A helical protein surface sets a mixed chemical problem: a binder must cover exposed nonpolar side chains without burying the neighbouring charges and amides unpaired. The target here is an Hpt domain-containing protein from Sphingomonadales, and the binder is a nanobody. All structures and outcomes below are computed predictions, and none comes from an experiment.

Target: MGIAKEALMQAQAQLWARIDQLAAGLPQLSVSRLAHEIDELRRIAGDHGLTPVVEIAHRLESELAVSRGGPMVASFLEAMRDAVGCERLDASATQAYLAAINQRLYG

Starting nanobody: EVQLVESGGGLVQTGDSLRLSCAASGSISGADYMAWFRQAPGKQRELVARVNSDGGTGYADFAKVRFTISRDTAKQTVYLQMSSLRPEDTAVYYCAVRLRRGLYWGQGTQVTVSS

Here is the predicted structure of the unmutated complex.
């Protein structure tokens, strides 16, 4: 139990640090660099079974293909940050995060 | 709002010791753990040591012989005692606290270990 718990803690720390850095640098990032960083977040999250993070990242990648602006990206990054620590990993948790993003963007 | 302020970093020689401190302003009651991470240039931020709310500790393999984490709960302060420092320990050291909404970081303190 300690080994798996320690690996998850390290992955969560990496995800939170990367998300914070990405959000802070967002105005200066090219779309190409942003897409690469989102893919790295998805890979790390997937390696550790953090399904809501994976799905939020995948949805963000799809939205970037439509060339949406910075407020959209910031909203996805906030939701992703919250999902990193979430104990619930099921589809219901994922849908709650996606609904929160929609509320921020269209509400 | 919680703020973490690290101190105690600096330039030292191989074999020296340093004690890092991290003081939290604002309430950290309910924190799951406090921890030290480090980040060397070009590398990912990595866990050094943590102390849980119940006092239990954990260490990365490279740290478990040479480093000791401790805390003063009344002062909301966590310490990292580093001994037998090596050039490989050169990094920015970050204090972190795990709260309900995630992990929160200080600004970091530079530790540089020369040959």
């Amino acid at each position: 139990m300690g080994i798996a718990k320690e690996a998850l803690m390290q992955a969560q720390a990496q995800l939170w640090a990367r998300i914070d850095q990405l959000a802070a640098g967002l105005p200066q990032l090219s779309v190409s660099r942003l897409a690469h960083e989102i893919d790295e977040l998805r890979r790390i999250a997937g390696d550790h079974g953090l399904t809501p993070v994976v799905e939020i990242a995948h949805r963000l990648e799809s939205e970037l293909a439509v060339s949406r602006g910075g407020p959209m990206v910031a909203s996805f990054l906030e939701a992703m940050r919250d999902a990193v620590g979430c104990e619930r990993l099921d589809a219901s948790a994922t849908q709650a995060y996606l609904a929160a993003i929609n509320q921020r963007l269209y509400g | 709002e919680v703020q973490l302020v690290e101190s105690g970093g600096g330039l030292v020689q191989t074999g020296d010791s340093l004690r890092l401190s991290c003081a939290a302003s604002g309430s950290i009651s309910g924190a799951d753990y406090m921890a030290w991470f480090r980040q060397a240039p070009g590398k990912q931020r990595e866990l050094v040591a943590r102390v849980n709310s119940d006092g239990g500790t954990g260490y990365a393999d490279f740290a478990k012989v040479r480093f000791t984490i401790s805390r003063d709960t009344a002062k909301q302060t966590v310490y990292l005692q580093m001994s037998s420092l090596r050039p490989e320990d050169t990094a920015v050291y970050y204090c972190a606290v795990r709260l309900r909404r995630g992990l929160y970081w200080g600004q970091g303190t530079q530790v540089t270990v020369s040959s």

Numbering runs sequentially along each chain, without an antibody scheme. Substitutions are always in the binder, and each variant is built on and compared with the reference, the best design so far. The first reference is the starting nanobody, which has no reliably predicted position on the target.

Problem: What does R50L/R98Y/G102M, spanning CDR2 and CDR3, do to the starting design?

Solution: The variant ranks lower. It exchanges two positive charges and a flexible glycine for more hydrophobic residues, but neither design docks convincingly, so contacts cannot explain the difference.

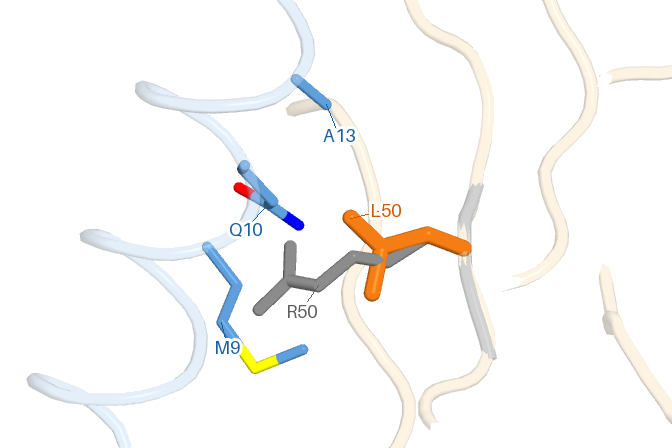
R50L near target M9, Q10 and A13, with the old binder laid onto the new pose; in close-ups the old side chain is gray, the new one orange and target residues blue. Throughout, dashed lines are the polar contacts of just the one model drawn; the discussion ignores those that don't recur across predictions.

Problem: How does Y33H/L103P/Y104F, in CDR1 and CDR3, fare?

Solution: It is a poorer predicted binder. Proline restricts the backbone and both tyrosine hydroxyls disappear, though the placement remains too uncertain to blame either change.

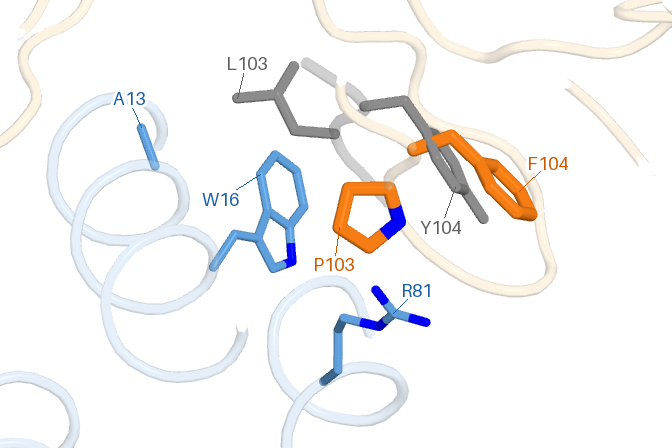
L103P and Y104F with target A13, W16 and R81.

Problem: What follows from G56S in CDR2 together with R98Q/R101S in CDR3?

Solution: The combination is predicted to be deleterious. Neutral polar residues replace two arginines and a glycine, and there is still no dependable interface to interpret.

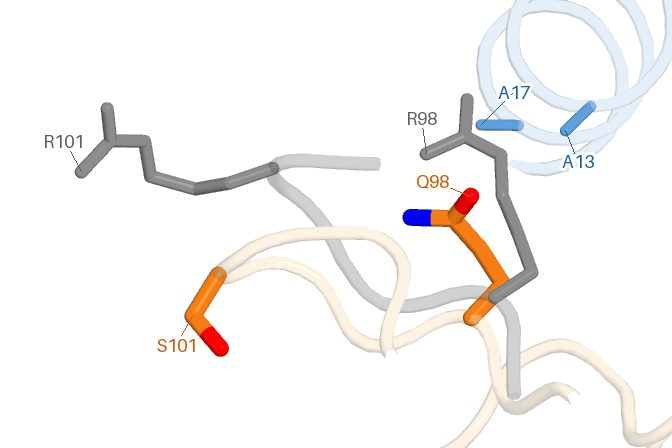
R98Q and R101S with target A13 and A17, the old binder laid onto the new pose.

Problem: What is the effect of G58A/L103S?

Solution: This variant also ranks lower. CDR2 gains a methyl group and CDR3 loses a hydrophobic side chain, with the docking unresolved before and after.

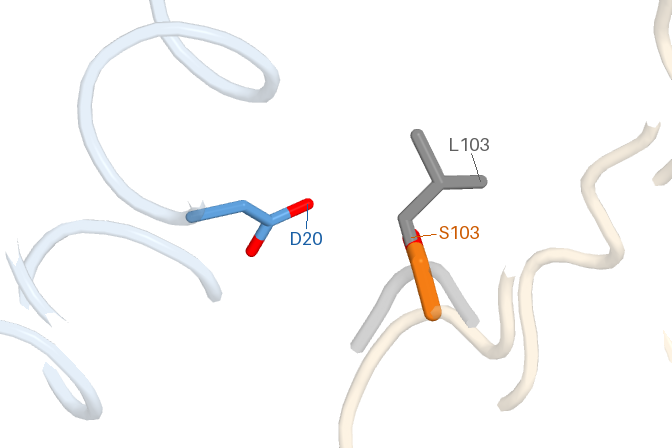
L103S with target D20, the old binder laid onto the new pose.

Problem: How does R50L/L103W/Y104A compare with the reference?

Solution: A weaker binder is expected. Moving aromatic bulk one position along CDR3 and removing a CDR2 charge produces no trustworthy pose. The starting design remains the reference.

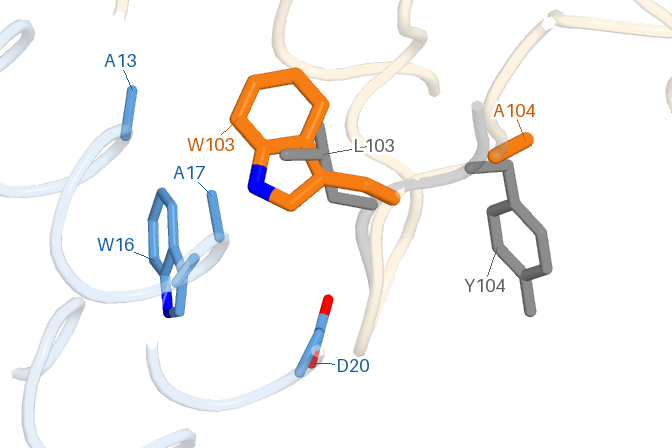
L103W and Y104A with target A13, W16, A17 and D20, the old binder laid onto the new pose.

Problem: What happens with Y33V/L103M, in CDR1 and CDR3?

Solution: The pair is predicted to be beneficial and becomes the reference. A defined interface appears, with binder V33 resting against target M9, and binder M103 lying across target M9, A13 and W16. Flexible, unbranched methionine plausibly fits this nonpolar helix face, while valine may leave more room than tyrosine. Their separate contributions are unknown.

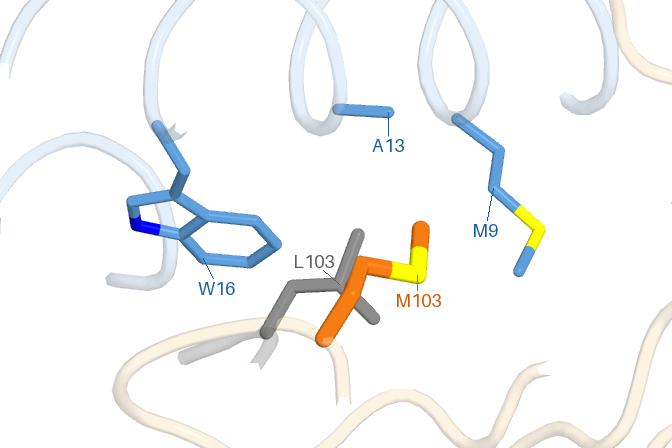
L103M with target M9, A13 and W16.

Problem: What does R50M/L99V, in CDR2 and CDR3, do to this reference?

Solution: The variant is a poorer predicted binder. In the reference, binder R50 lies against target K5 and M9 and forms a salt bridge with E6, while binder L99 only grazes target W16. Methionine cannot keep that salt bridge, and the pose becomes uncertain, but the loss cannot be assigned to either substitution.

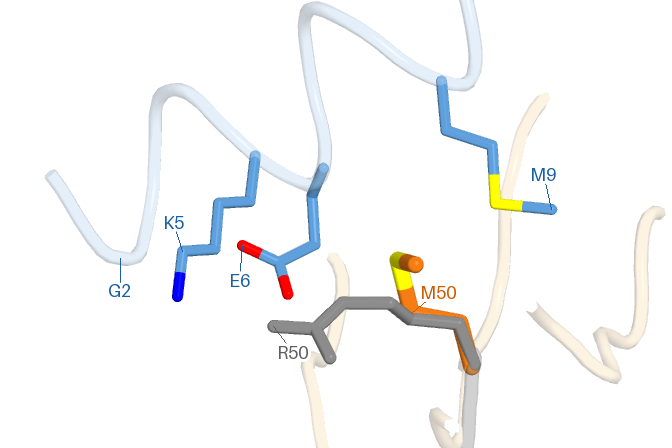
R50M with target G2, K5, E6 and M9, the variant laid onto the earlier design's pose.

Problem: How does R50M fare when paired with R98K in CDR3?

Solution: R50M/R98K ranks lower. The nanobody docks differently, with its M50 against target M9 and Q10 and the salt bridge to target E6 gone. Binder K98 keeps the arginine's contact with target W16 but loses its hydrogen bond to Q12. These missing polar anchors may account for the shift.

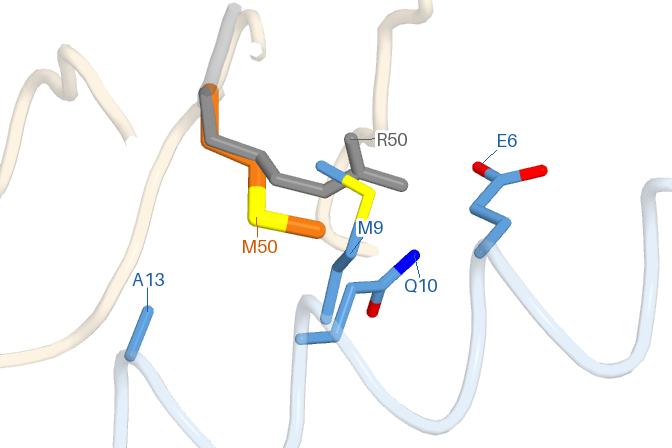
R50M with target E6, M9, Q10 and A13, the old binder laid onto the new pose.

Problem: What about S29F/R50M/R98K, which also places an aromatic ring in CDR1?

Solution: It is expected to be a weaker binder than the reference. Neither serine nor phenylalanine at binder position 29 contacts the target consistently. The pose again shifts, with binder M50 on target M9 and Q10, and binder K98 on target W16.

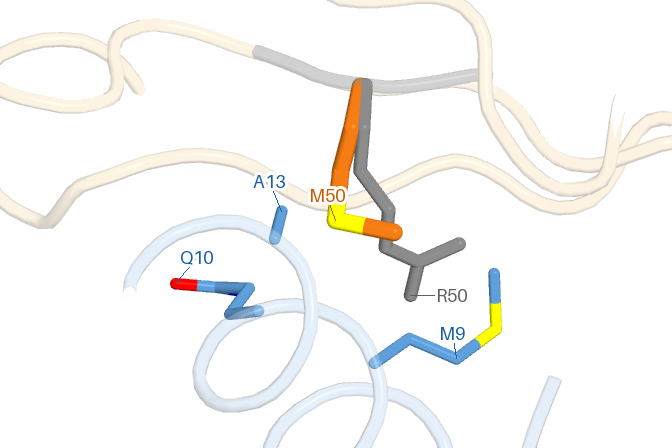
R50M with target M9, Q10 and A13, the old binder laid onto the new pose.

Problem: What is the outcome of R50N/G102R/M103I?

Solution: The set is predicted to be strongly deleterious, and the defined pose is lost. Binder R50 gives up its charge, and branched isoleucine replaces the methionine covering target M9, A13 and W16. Binder G102, which skirts target W16 and R81, becomes bulky and positive near another positive charge. Any of these could contribute.

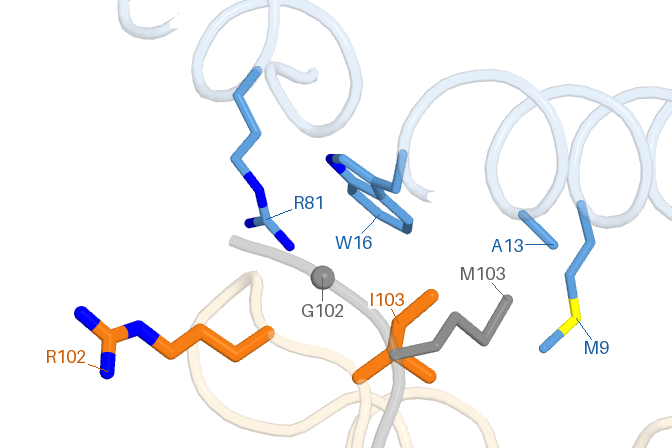
M103I and G102R with target M9, A13, W16 and R81, the variant laid onto the earlier design's pose.

Problem: How does R50M/N52D/R98K, with two changes in CDR2, compare?

Solution: It is a better predicted binder and the new reference. Binder M50 loses the arginine's salt bridge but lies along target K5, E6 and M9. Binder K98 retains the hydrogen bond to target Q12 and touches both M9 and W16. Binder T57 and Y59 gain backbone hydrogen bonds to target K5 and E6, respectively, and binder L47 gains contact with target M9 as binder A35 loses it.

Since R50M/R98K alone ranks lower, N52D makes the difference in this background. Yet binder position 52 has no persistent contact before or after. Longer-range attraction between the aspartate and target K5 is one possible explanation.

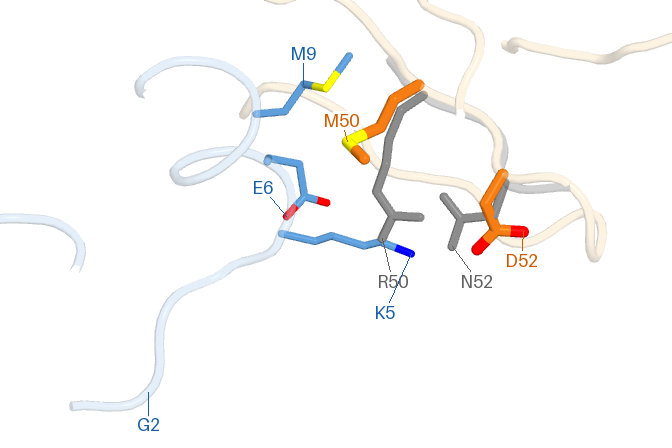
R50M and N52D with target G2, K5, E6 and M9.

Problem: What results from D32E/G56S/L99V, one substitution in each CDR?

Solution: The variant ranks higher and takes over as the reference. Binder D32 sits close to the like charge of target E87, whereas E32 has no regular target contact, which may relieve repulsion. Binder positions 56 and 99 still only brush target K5 and W16, respectively.

Elsewhere, binder R100 gains a salt bridge and a backbone hydrogen bond with target D82, plus contact with G85. Binder R101 loses its salt bridge to target E78, and binder W105 leaves target A13. The new anchoring may outweigh those losses, though no single substitution can be credited.

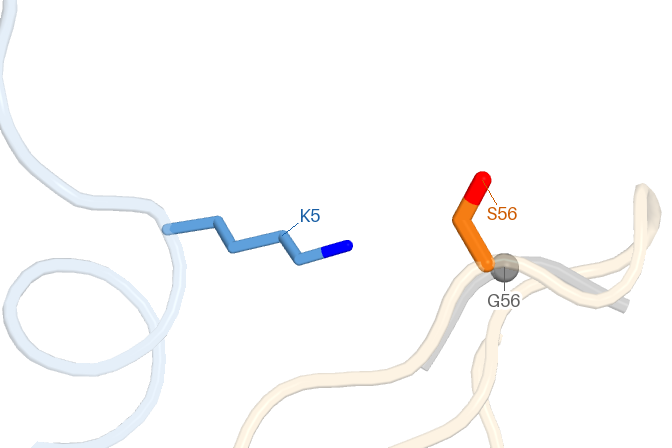
G56S with target K5.

Problem: What does V33I/G102S/M103A do?

Solution: A much weaker binder is expected, with no reliable docking. Alanine is too short to reproduce the reach of binder M103 over target M9, A13 and W16, a likely cost. The other two substitutions enlarge residues that make only glancing contacts, so crowding may also matter.

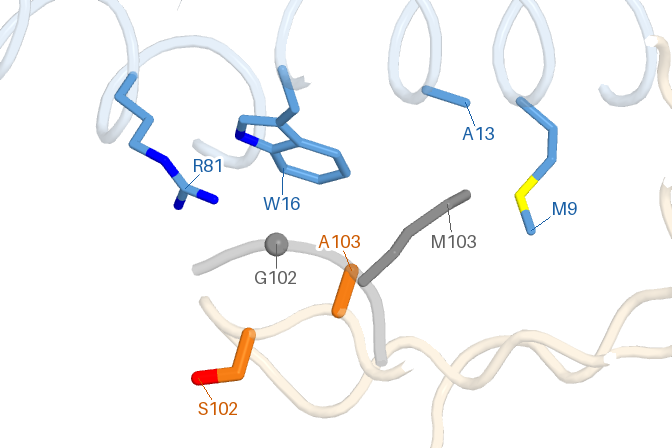
M103A and G102S with target M9, A13, W16 and R81, the variant laid onto the earlier design's pose.

Problem: How does the CDR3 run R100P/R101S/G102P fare?

Solution: It ranks far lower, and its placement is uncertain. In the reference, both binder arginines form salt bridges with target D82. Binder R100 also meets target G85 and C86 and hydrogen bonds to Y97, while binder R101 makes a backbone hydrogen bond with target R81. Removing both charges probably dismantles this network, and two prolines may reshape the loop.

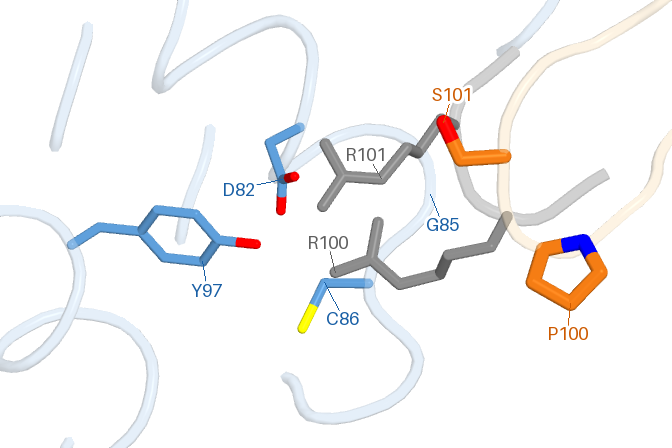
R100P and R101S with target D82, G85, C86 and Y97, the variant laid onto the earlier design's pose.

Problem: What is the effect of D52W/G58Y/Y59K, all in CDR2?

Solution: This is a far poorer predicted binder, lacking a settled pose. In the reference, binder D52 skims target K5, binder G58 skims target K5 and E6, and binder Y59 makes a backbone hydrogen bond to target E6. Two large rings may obstruct that close approach, and exchanging an acid for a base could repel target K5.

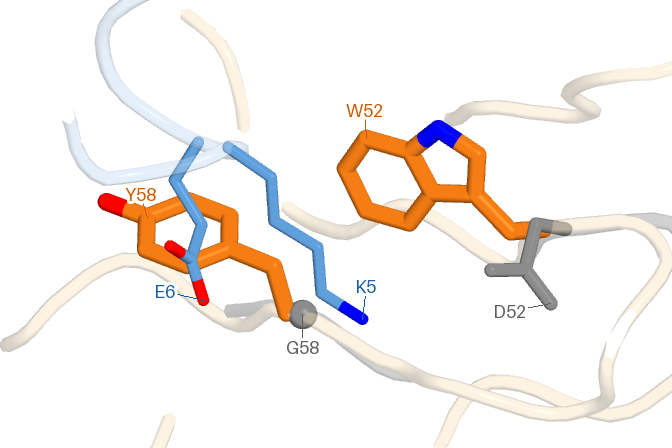
G58Y and D52W with target K5 and E6, the variant laid onto the earlier design's pose.

Problem: What follows from M50A/V99I?

Solution: The pair is predicted to be highly deleterious, and the docking becomes unreliable. Binder V99 has only marginal contact with target W16, whereas binder M50 covers target K5, E6 and M9. Losing that long side chain is the likelier cause, although it is not isolated here.

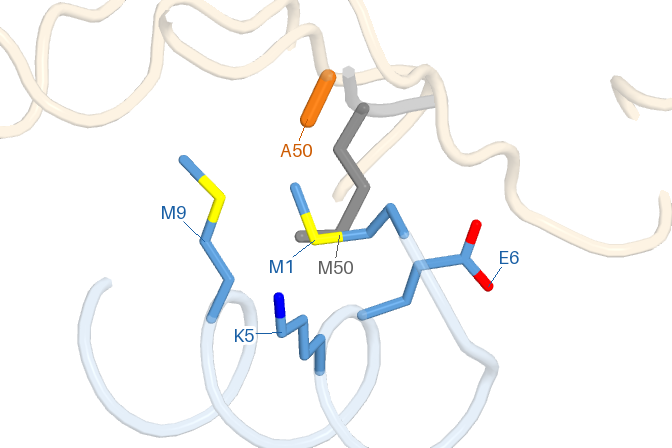
M50A with target M1, K5, E6 and M9.

Problem: How does S56P/R100H/G102R compare?

Solution: It ranks far lower, with no credible pose. Shorter and mostly neutral, histidine is unlikely to maintain the bonds from binder R100 to target D82 and Y97. The arginine at binder position 102 may crowd target W16 or repel R81, while proline constrains CDR2 beside target K5.

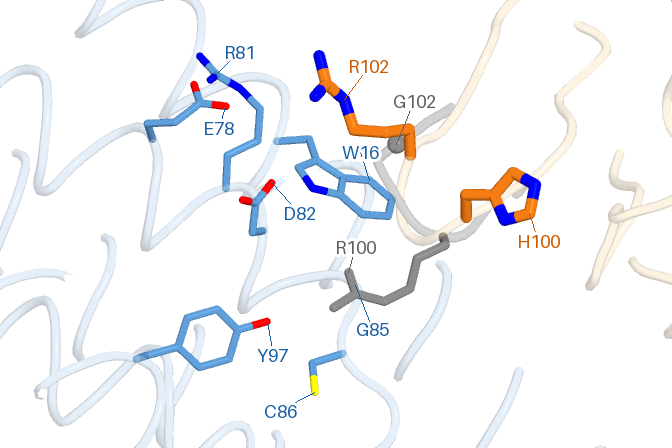
R100H and G102R with target W16, E78, R81, D82, G85, C86 and Y97.

Problem: What happens with S56V/G58P/K98R?

Solution: The variant is expected to be a much weaker binder, and it docks differently. Binder positions 56 and 58 leave their light contacts with target K5: V56 meets target M9, and P58 meets target E6, M9 and Q10. Binder R98 keeps target W16 but lacks the lysine's contacts with M9 and Q12. Arginine reaches Q12 in an earlier reference, so the CDR2 changes may be what displaces the nanobody.

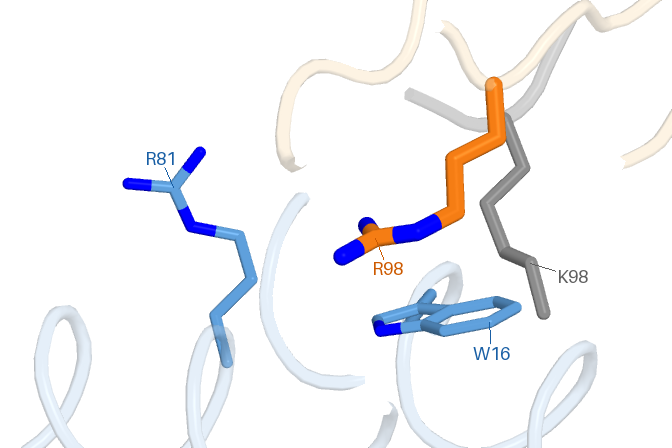
K98R with target W16 and R81, the old binder laid onto the new pose.

The best design overall is the D32E/G56S/L99V variant, which also carries Y33V/L103M and R50M/N52D/R98K. It ranks far higher than the start, and its interface is predicted with moderate confidence.

Final nanobody: EVQLVESGGGLVQTGDSLRLSCAASGSISGAEVMAWFRQAPGKQRELVAMVDSDGSTGYADFAKVRFTISRDTAKQTVYLQMSSLRPEDTAVYYCAVKVRRGMYWGQGTQVTVSS

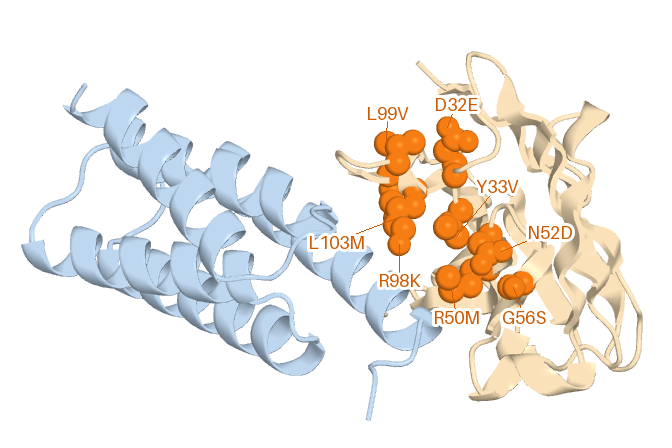
The whole final complex, with the target pale blue, the binder pale orange and side chains that differ from the start as orange spheres.

The predictions favor a nonpolar centre flanked by polar anchors. At the centre, flexible binder M103 covers target M9, A13 and W16, and binder M50 covers target K5, E6 and M9, with aspartate at binder position 52 supporting this arrangement. Framework F37 and L47 add further packing around target M9. Binder K98 suits the boundary, laying its hydrocarbon stem on target M9 and W16 while hydrogen bonding to Q12.

On one flank, the models favor long, positive side chains at binder positions 100 and 101, paired with target D82. On the other, backbone hydrogen bonds link binder T57 and Y59 to target K5 and E6, and binder R45 and L47 to target Q10.

Because substitutions come in groups, the cautions are inferences. The predictions argue against shortening either binder methionine, removing the CDR3 arginines, adding bulk at binder glycines 58 and 102, putting proline into the contacting loops, or holding an acid close to target E87.